The target is ribonuclease VapC from the TACK group of archaea. Its binding site spans several helices and adjoining loops, mixing hydrophobic patches with charged side chains.

Target sequence: MKISLVLDASAVAKWFVEEDESEEMRRIRDLHINGMVIIYIPSLLFVELSNALRYIGGLTPTDVINAIEALKILHLKVVSDLEVLDRAIEIAFNHSITVYDAVYVALARTTGSKLITYDKELLSKFSNIAGKASQIIKELSYTL

The starting binder is an antibody Fv: VH: EVQLVESGGGLVQPGGSLRLSCAASEFTFSNLWMSWVRQAPGKGLEWVSVISNKGSASYADSVKGRFTISRDNSKNTLYLQMNSLRAEDTGVYYCARIVFWALNYWGQGTLVTVSS VL: DIQMTQSPSSLSASVGDRVTITCQASQDIGIYANWYQQKPGKAPKLLIFDAKILLTGVPSRFSASGSGTDFTFTISSLQPEDIATYYCHQFRNKRMTFGQGTRLEIK

A model of the two together, with the target as the first chain:
Amino acid sequence: MKISLVLDASAVAKWFVEEDESEEMRRIRDLHINGMVIIYIPSLLFVELSNALRYIGGLTPTDVINAIEALKILHLKVVSDLEVLDRAIEIAFNHSITVYDAVYVALARTTGSKLITYDKELLSKFSNIAGKASQIIKELSYTL
Amino acid sequence: EVQLVESGGGLVQPGGSLRLSCAASEFTFSNLWMSWVRQAPGKGLEWVSVISNKGSASYADSVKGRFTISRDNSKNTLYLQMNSLRAEDTGVYYCARIVFWALNYWGQGTLVTVSS
Amino acid sequence: DIQMTQSPSSLSASVGDRVTITCQASQDIGIYANWYQQKPGKAPKLLIFDAKILLTGVPSRFSASGSGTDFTFTISSLQPEDIATYYCHQFRNKRMTFGQGTRLEIK
Repeated sequence: MKISLVLDASAVAKWFVEEDESEEMRRIRDLHINGMVIIYIPSLLFVELSNALRYIGGLTPTDVINAIEALKILHLKVVSDLEVLDRAIEIAFNHSITVYDAVYVALARTTGSKLITYDKELLSKFSNIAGKASQIIKELSYTL
Repeated sequence: EVQLVESGGGLVQPGGSLRLSCAASEFTFSNLWMSWVRQAPGKGLEWVSVISNKGSASYADSVKGRFTISRDNSKNTLYLQMNSLRAEDTGVYYCARIVFWALNYWGQGTLVTVSS
Repeated sequence: DIQMTQSPSSLSASVGDRVTITCQASQDIGIYANWYQQKPGKAPKLLIFDAKILLTGVPSRFSASGSGTDFTFTISSLQPEDIATYYCHQFRNKRMTFGQGTRLEIK
């Protein structure tokens, strides 16, 4: 049984723009490519990543298109936002977060996954399932 | 169109100093990492230095202690201060922008010649 | 530092030929190899990142593959405008390394 993960835009952006924890996020990508983990993403991620990369403020449209193509080629498990939306709405109201953020939490709960995020609110409110890549890699090294 | 234009190259004697500049335009310079890469005449590419968006720098061993990379985000300009120059530092110096953990745009280069 | 050992150092081929260049990293770099083209008298140009992702606008005759330590770059049908030197490259831990280059010429 493989360990499963959900990634949000704050995590995936580190694959394409050099930031703190980018090396750790590259290692998460390696684990996926080697078949050691399953990565689920909501379809919303493509839109949110595109917007995040645009607003980092240094990437051309061509840069963003190339990033999205690189993400598509990884063949991550894409789940329709609509499949988790009811649960995401409940989570958003119960924890006072946006529905956008709650989609990732709902997907993580539905798939039994850990959520990799750099959103401080998600890290604090959902610490039992959410963590930074460095934390999740540490947990995986004890089970792999 | 990302544009990177290097300047400040020229002829300098061994032991001398030179400061290279790279003017960046058509992108938000302050958010991205930048690098210098050099190429001796007829030779391959050699990485020189990288600087993060926050100013943290790393250097090839061959230049460490002699070269300093810096950036002025208000002027969209990358710099390479080269001190204690040696003949083996001769070459074309390229400024490059980093995205995808790769050098995805390059300037045209500026020639540095270290010769007596 | 991670060494990138590129082979061959030079290569002559005819228009239409399949051309293959290899690159070996001294340690496991995952998929994080990049490929550059440098035409005579010009600056290098990124063609491929993450072992196999072709940049938009790069002709489809270019491709690459590999993971770990062994990486391959291929031109499926060589064209006259492909005369260049090709470099593999890696960037980890704030340090970069290029292969020695492969000079490609047309017979």

Binder residues carry HC (heavy chain) or LC (light chain), numbered sequentially along each chain; residues without a prefix belong to the target. Nothing here is measured: every structure and binding effect is a model's prediction.

## Variant 1

Should I expect HC Val99→Leu to boost binding? Yes, a boost over the starting design is predicted. Valine in this CDR-H3 position rests against Leu59, while leucine also reaches Val17 and Asp63. The longer side chain probably fills this largely hydrophobic patch better. This variant becomes the baseline, the design to beat.

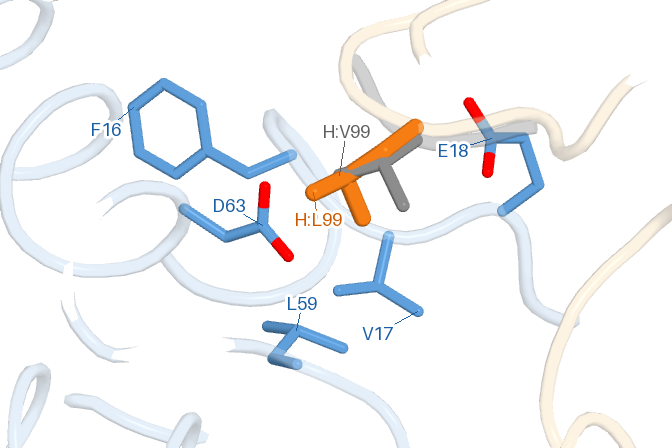
HC Val99→Leu near Val17, Leu59 and Asp63, with the old side chain gray, the new one orange and target residues blue. Dashes in these pictures mark polar contacts in a single prediction; some don't hold up in repeat predictions, and the text doesn't count them.

## Variant 2

Is HC Trp33→Asp/LC Leu55→Ser a gain, a loss or neutral? A large predicted loss. In CDR-H1, aspartate still touches Glu18 but lacks tryptophan's hydrogen bond to its backbone, and pairing two acids may be unfavorable. LC position 55 only grazes Asn66 either way, so the HC mutation is the likelier cause.

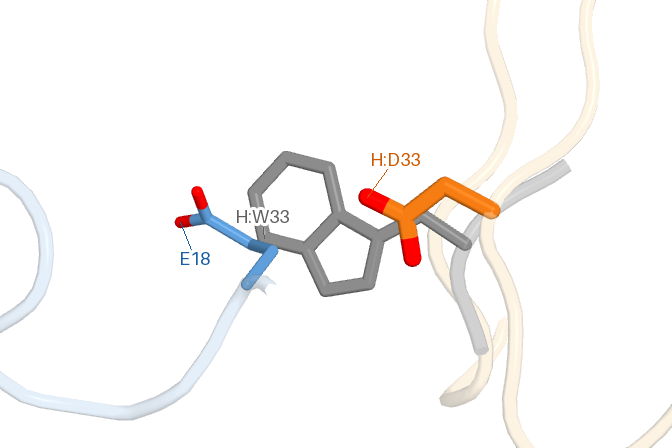
HC Trp33→Asp beside Glu18.

## Variant 3

Does HC Asn31→Phe/HC Leu32→Val give better affinity than the baseline has? No, poorer affinity is predicted. Phenylalanine lies against Ile56 and Gly57 but cannot replace asparagine's hydrogen bond to the Ile56 backbone. The shorter valine withdraws from Gly58 and Leu59. Either change could loosen CDR-H1's hold.

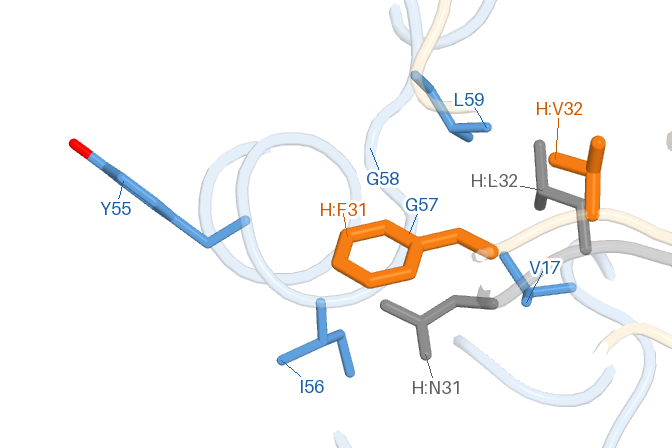
HC Asn31→Phe/HC Leu32→Val beside Ile56, Gly57, Gly58 and Leu59.

## Variant 4

Would HC Trp101→Phe/LC Tyr32→Ser be a step backward? No, it is a predicted step forward, and both mutations join the baseline. Phenylalanine keeps tryptophan's contacts with Glu18, Ser22 and Arg26 and adds Trp15. In CDR-L1, serine trades tyrosine's broad contact with Arg26, Arg29 and Asp30 for a hydrogen bond to Arg26. Smaller residues may ease crowding around that arginine, though their contributions cannot be separated.

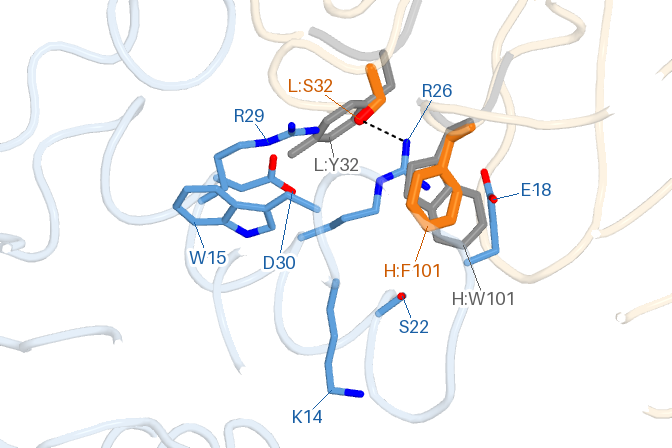
HC Trp101→Phe/LC Tyr32→Ser among Trp15, Glu18, Arg26 and Asp30.

## Variant 5

Might HC Leu32→Tyr/LC Gly30→His/LC Leu55→Tyr/LC Phe91→Leu bind more poorly? Yes, poorer binding is expected. Formerly marginal positions gain hydrogen bonds: HC Tyr32 to the Gly57 backbone, LC His30 to Asp30 and Asn34, and LC Tyr55 to Asp63. LC position 91 keeps its backbone bond to Arg26. Although LC Phe49 leaves Ala70, the contacts do not readily explain the decline.

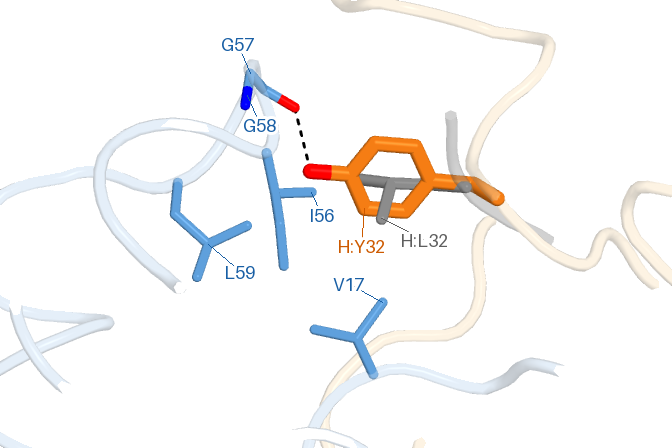
HC Leu32→Tyr near Ile56, Gly57 and Leu59.

## Variant 6

Should I expect HC Leu99→Tyr/HC Phe101→Gln to boost binding? No, expect a decline. Tyrosine retains leucine's partners and adds Phe16, Val17 and a hydrogen bond to the Asp63 backbone. Glutamine keeps only Arg26, giving up Trp15, Glu18 and Ser22. Losing the ring at HC position 101 may be the cost, though tyrosine could also be too bulky.

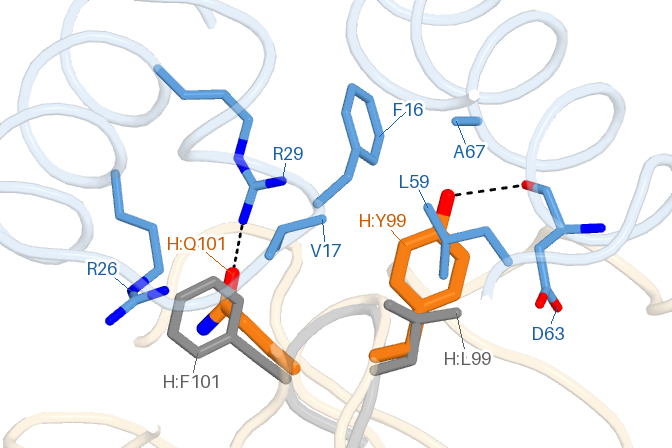
HC Leu99→Tyr/HC Phe101→Gln near Phe16, Arg26, Leu59 and Asp63.

## Variant 7

Does LC Ile53→Thr improve on the baseline's affinity? Yes, modelled affinity is better, and the mutation is kept. This CDR-L2 residue still meets Ala70 and Ile73 and now touches Glu69, where a small polar side chain plausibly fits better. Hydrogen bonds also appear from HC Arg97 to Gly58, HC Asn104 to Asp63 and LC Thr56 to Asn66.

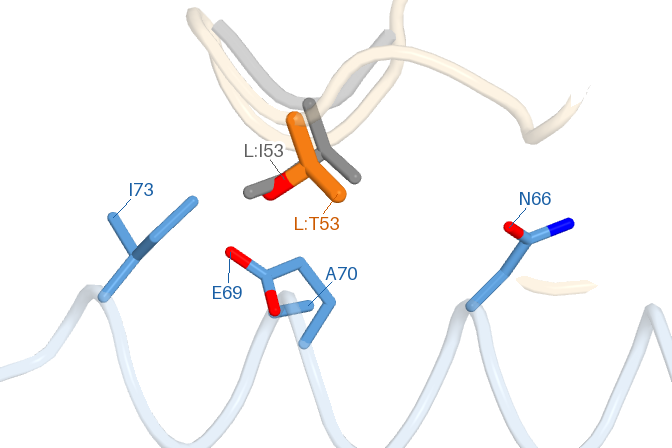
LC Ile53→Thr beside Glu69, Ala70 and Ile73.

## Variant 8

Would HC Phe101→His/HC Asn104→Ser/LC Ser32→Glu/LC Leu54→Val set the binder back? No, the prediction is a step forward, and all four mutations enter the baseline. Histidine leaves Trp15 and Ser22 but hydrogen-bonds to both Glu18 and Arg26. Glutamate replaces serine's hydrogen bond to Arg26 with a salt bridge, despite the like charge of Asp30 nearby.

HC Ser104 loses the bond to Asp63, LC position 54 stays peripheral, and HC Lys54 gains a salt bridge to Asp20. Better polar pairing around Arg26 is a plausible explanation, but this variant isolates no single mutation.

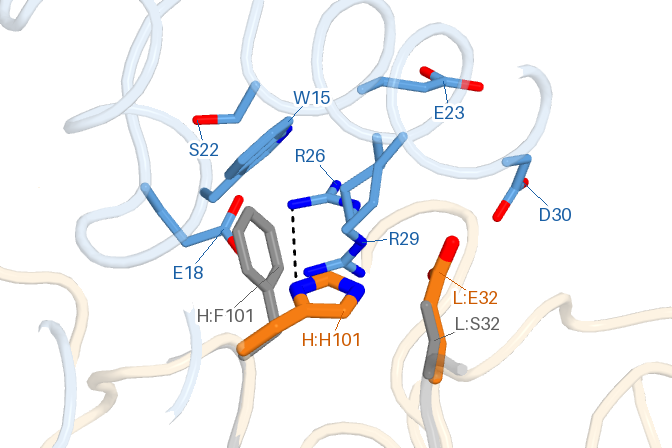
HC Phe101→His/LC Ser32→Glu around Glu18, Arg26 and Asp30.

## Variant 9

Might HC Leu32→Tyr/HC Trp33→Tyr/HC Leu99→Trp/LC Gly30→Ser weaken binding? Yes, much poorer binding is expected. HC Trp99 gains Phe16 but loses Asp63, HC Tyr32 shifts from Gly58 to Leu59, HC Tyr33 stays on Glu18, and LC Ser30 adds a hydrogen bond to Asp30. HC Phe27 and HC Arg97 both release Gly58, and the Asp20 salt bridge breaks, suggesting that added bulk displaces the HC loops.

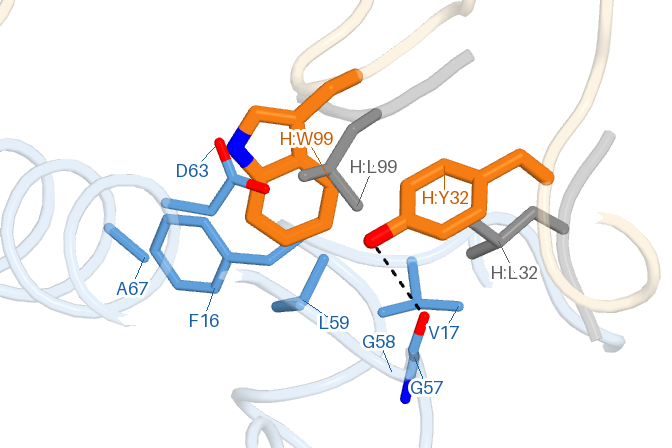
HC Leu99→Trp/HC Leu32→Tyr near Phe16, Val17, Gly58 and Leu59.

## Variant 10

Should I expect a boost from HC Phe27→Trp? No, expect essentially no change. Either ring sits against Gly58, so the larger one seems to offer nothing extra. The baseline keeps phenylalanine.

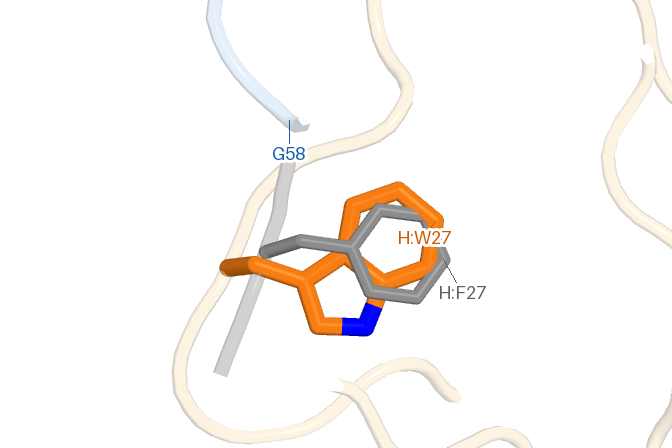
HC Phe27→Trp beside Gly58.

## Variant 11

Does LC Glu32→Ile count as gain, loss or neutral? The computed result is a large loss. Isoleucine still touches Arg26 but cannot form the salt bridge. Since this mutation comes alone, it suggests that pairing with Arg26 outweighs any repulsion from Asp30.

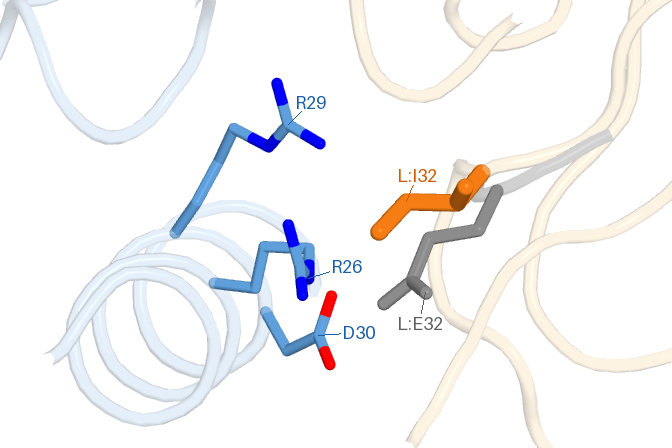
LC Glu32→Ile beside Arg26, Arg29 and Asp30.

## Variant 12

Does HC Trp33→Lys/HC His101→Trp/LC Glu32→Asp/LC Leu55→Gln give better affinity than the baseline? No, predicted affinity is poorer. Lysine adds a salt bridge to Glu18, aspartate pairs with Arg29 as well as Arg26, and glutamine hydrogen-bonds to Asn66 where leucine leaned on it. Tryptophan covers more surface but forfeits histidine's hydrogen bonds, and HC Leu99 leaves Val17. Those losses may outweigh the gains, but the cause is uncertain.

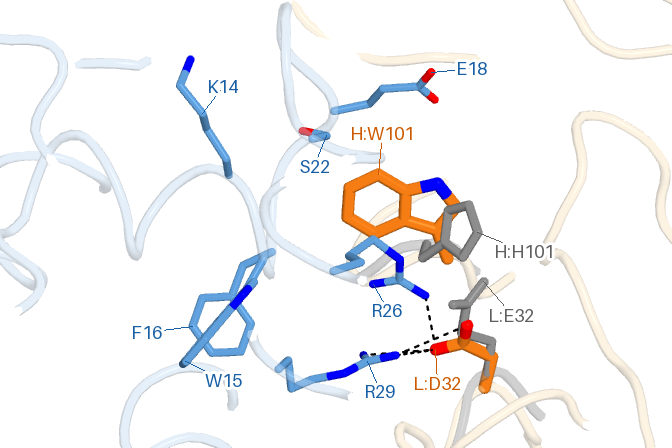
HC His101→Trp/LC Glu32→Asp among Trp15, Glu18, Arg26 and Arg29.

## Variant 13

Would LC Glu32→Tyr be a step backward? Yes, modelled binding worsens. The restored tyrosine lies against Arg26 and Asp30 and hydrogen-bonds to the latter, but the salt bridge is gone. That polar contact may explain why it fares less badly than isoleucine.

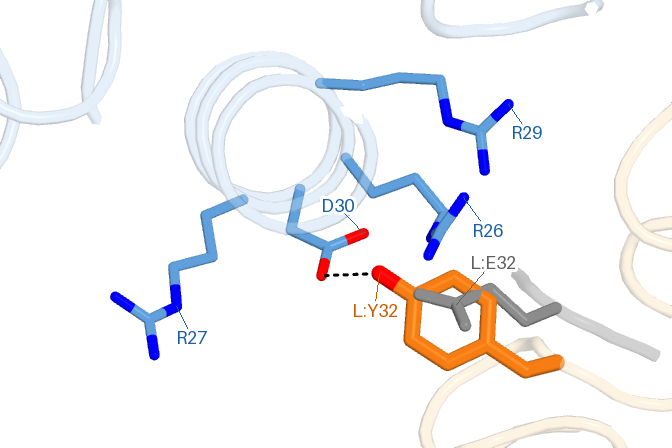
LC Glu32→Tyr beside Arg26, Arg29 and Asp30.

## Variant 14

Might HC Leu99→Val/HC His101→Phe/LC Glu32→Tyr/LC Val54→Leu bind more poorly? Yes, far poorer binding is expected. Valine loses Val17 and Asp63, phenylalanine regains Trp15 and Ser22 but drops the hydrogen bond to Arg26, and tyrosine removes the salt bridge. LC position 54 still only brushes Asn66. The drop exceeds that for tyrosine alone, suggesting that the other reversions together add a cost.

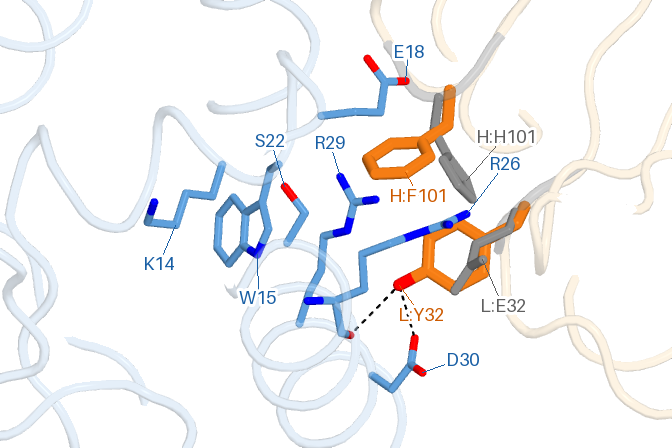
HC His101→Phe/LC Glu32→Tyr among Trp15, Glu18, Arg26 and Asp30.

## Variant 15

Should I expect LC Thr56→Phe to strengthen binding? No, expect about the same. Phenylalanine keeps the Thr62 contact and the backbone bond to Asn66, while exchanging threonine's side-chain hydrogen bond for contact with Ile65. The trade appears even, and threonine stays.

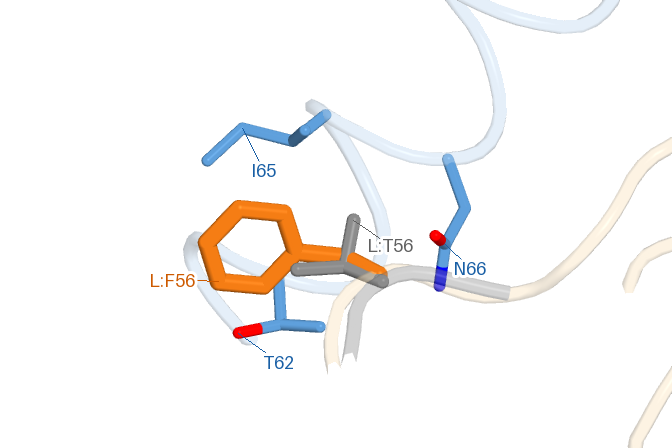
LC Thr56→Phe beside Thr62, Ile65 and Asn66.

## What does this target want from a binder?

The best design is variant 8, predicted to bind far better than the start. It carries HC Val99→Leu/HC Trp101→His/HC Asn104→Ser/LC Tyr32→Glu/LC Ile53→Thr/LC Leu54→Val.

Final sequence: VH: EVQLVESGGGLVQPGGSLRLSCAASEFTFSNLWMSWVRQAPGKGLEWVSVISNKGSASYADSVKGRFTISRDNSKNTLYLQMNSLRAEDTGVYYCARILFHALSYWGQGTLVTVSS VL: DIQMTQSPSSLSASVGDRVTITCQASQDIGIEANWYQQKPGKAPKLLIFDAKTVLTGVPSRFSASGSGTDFTFTISSLQPEDIATYYCHQFRNKRMTFGQGTRLEIK

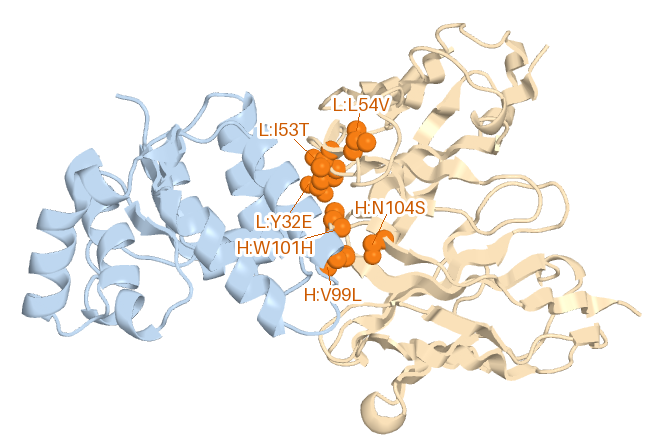
The final complex, with the target pale blue, the binder pale orange and the mutated side chains as orange spheres.

The predictions most clearly favor a medium aliphatic side chain at HC position 99 against Val17 and Leu59, glutamate at LC position 32 to pair with Arg26, and a small polar threonine at LC position 53. With less certainty, they favor a hydrogen-bonding ring, histidine, at HC position 101 between Glu18 and Arg26, and keeping HC Asn31, HC Leu32 and HC Trp33.

Unmutated residues also carry the modelled interface. HC Phe100 nestles against Phe16, Asp63, Asn66 and Ala67, while salt bridges join HC Arg97 to Asp63, HC Lys54 to Asp20, LC Asp50 to Arg29 and LC Arg92 to Asp30.

The predictions disfavor replacing LC Glu32 with isoleucine or tyrosine. Large aromatics at HC positions 32 and 99, and charges at HC position 33, also look risky, though they appear only alongside other mutations. Bigger side chains at HC position 27 and LC position 56 bring no predicted benefit, and added contacts alone are a poor guide to improvement.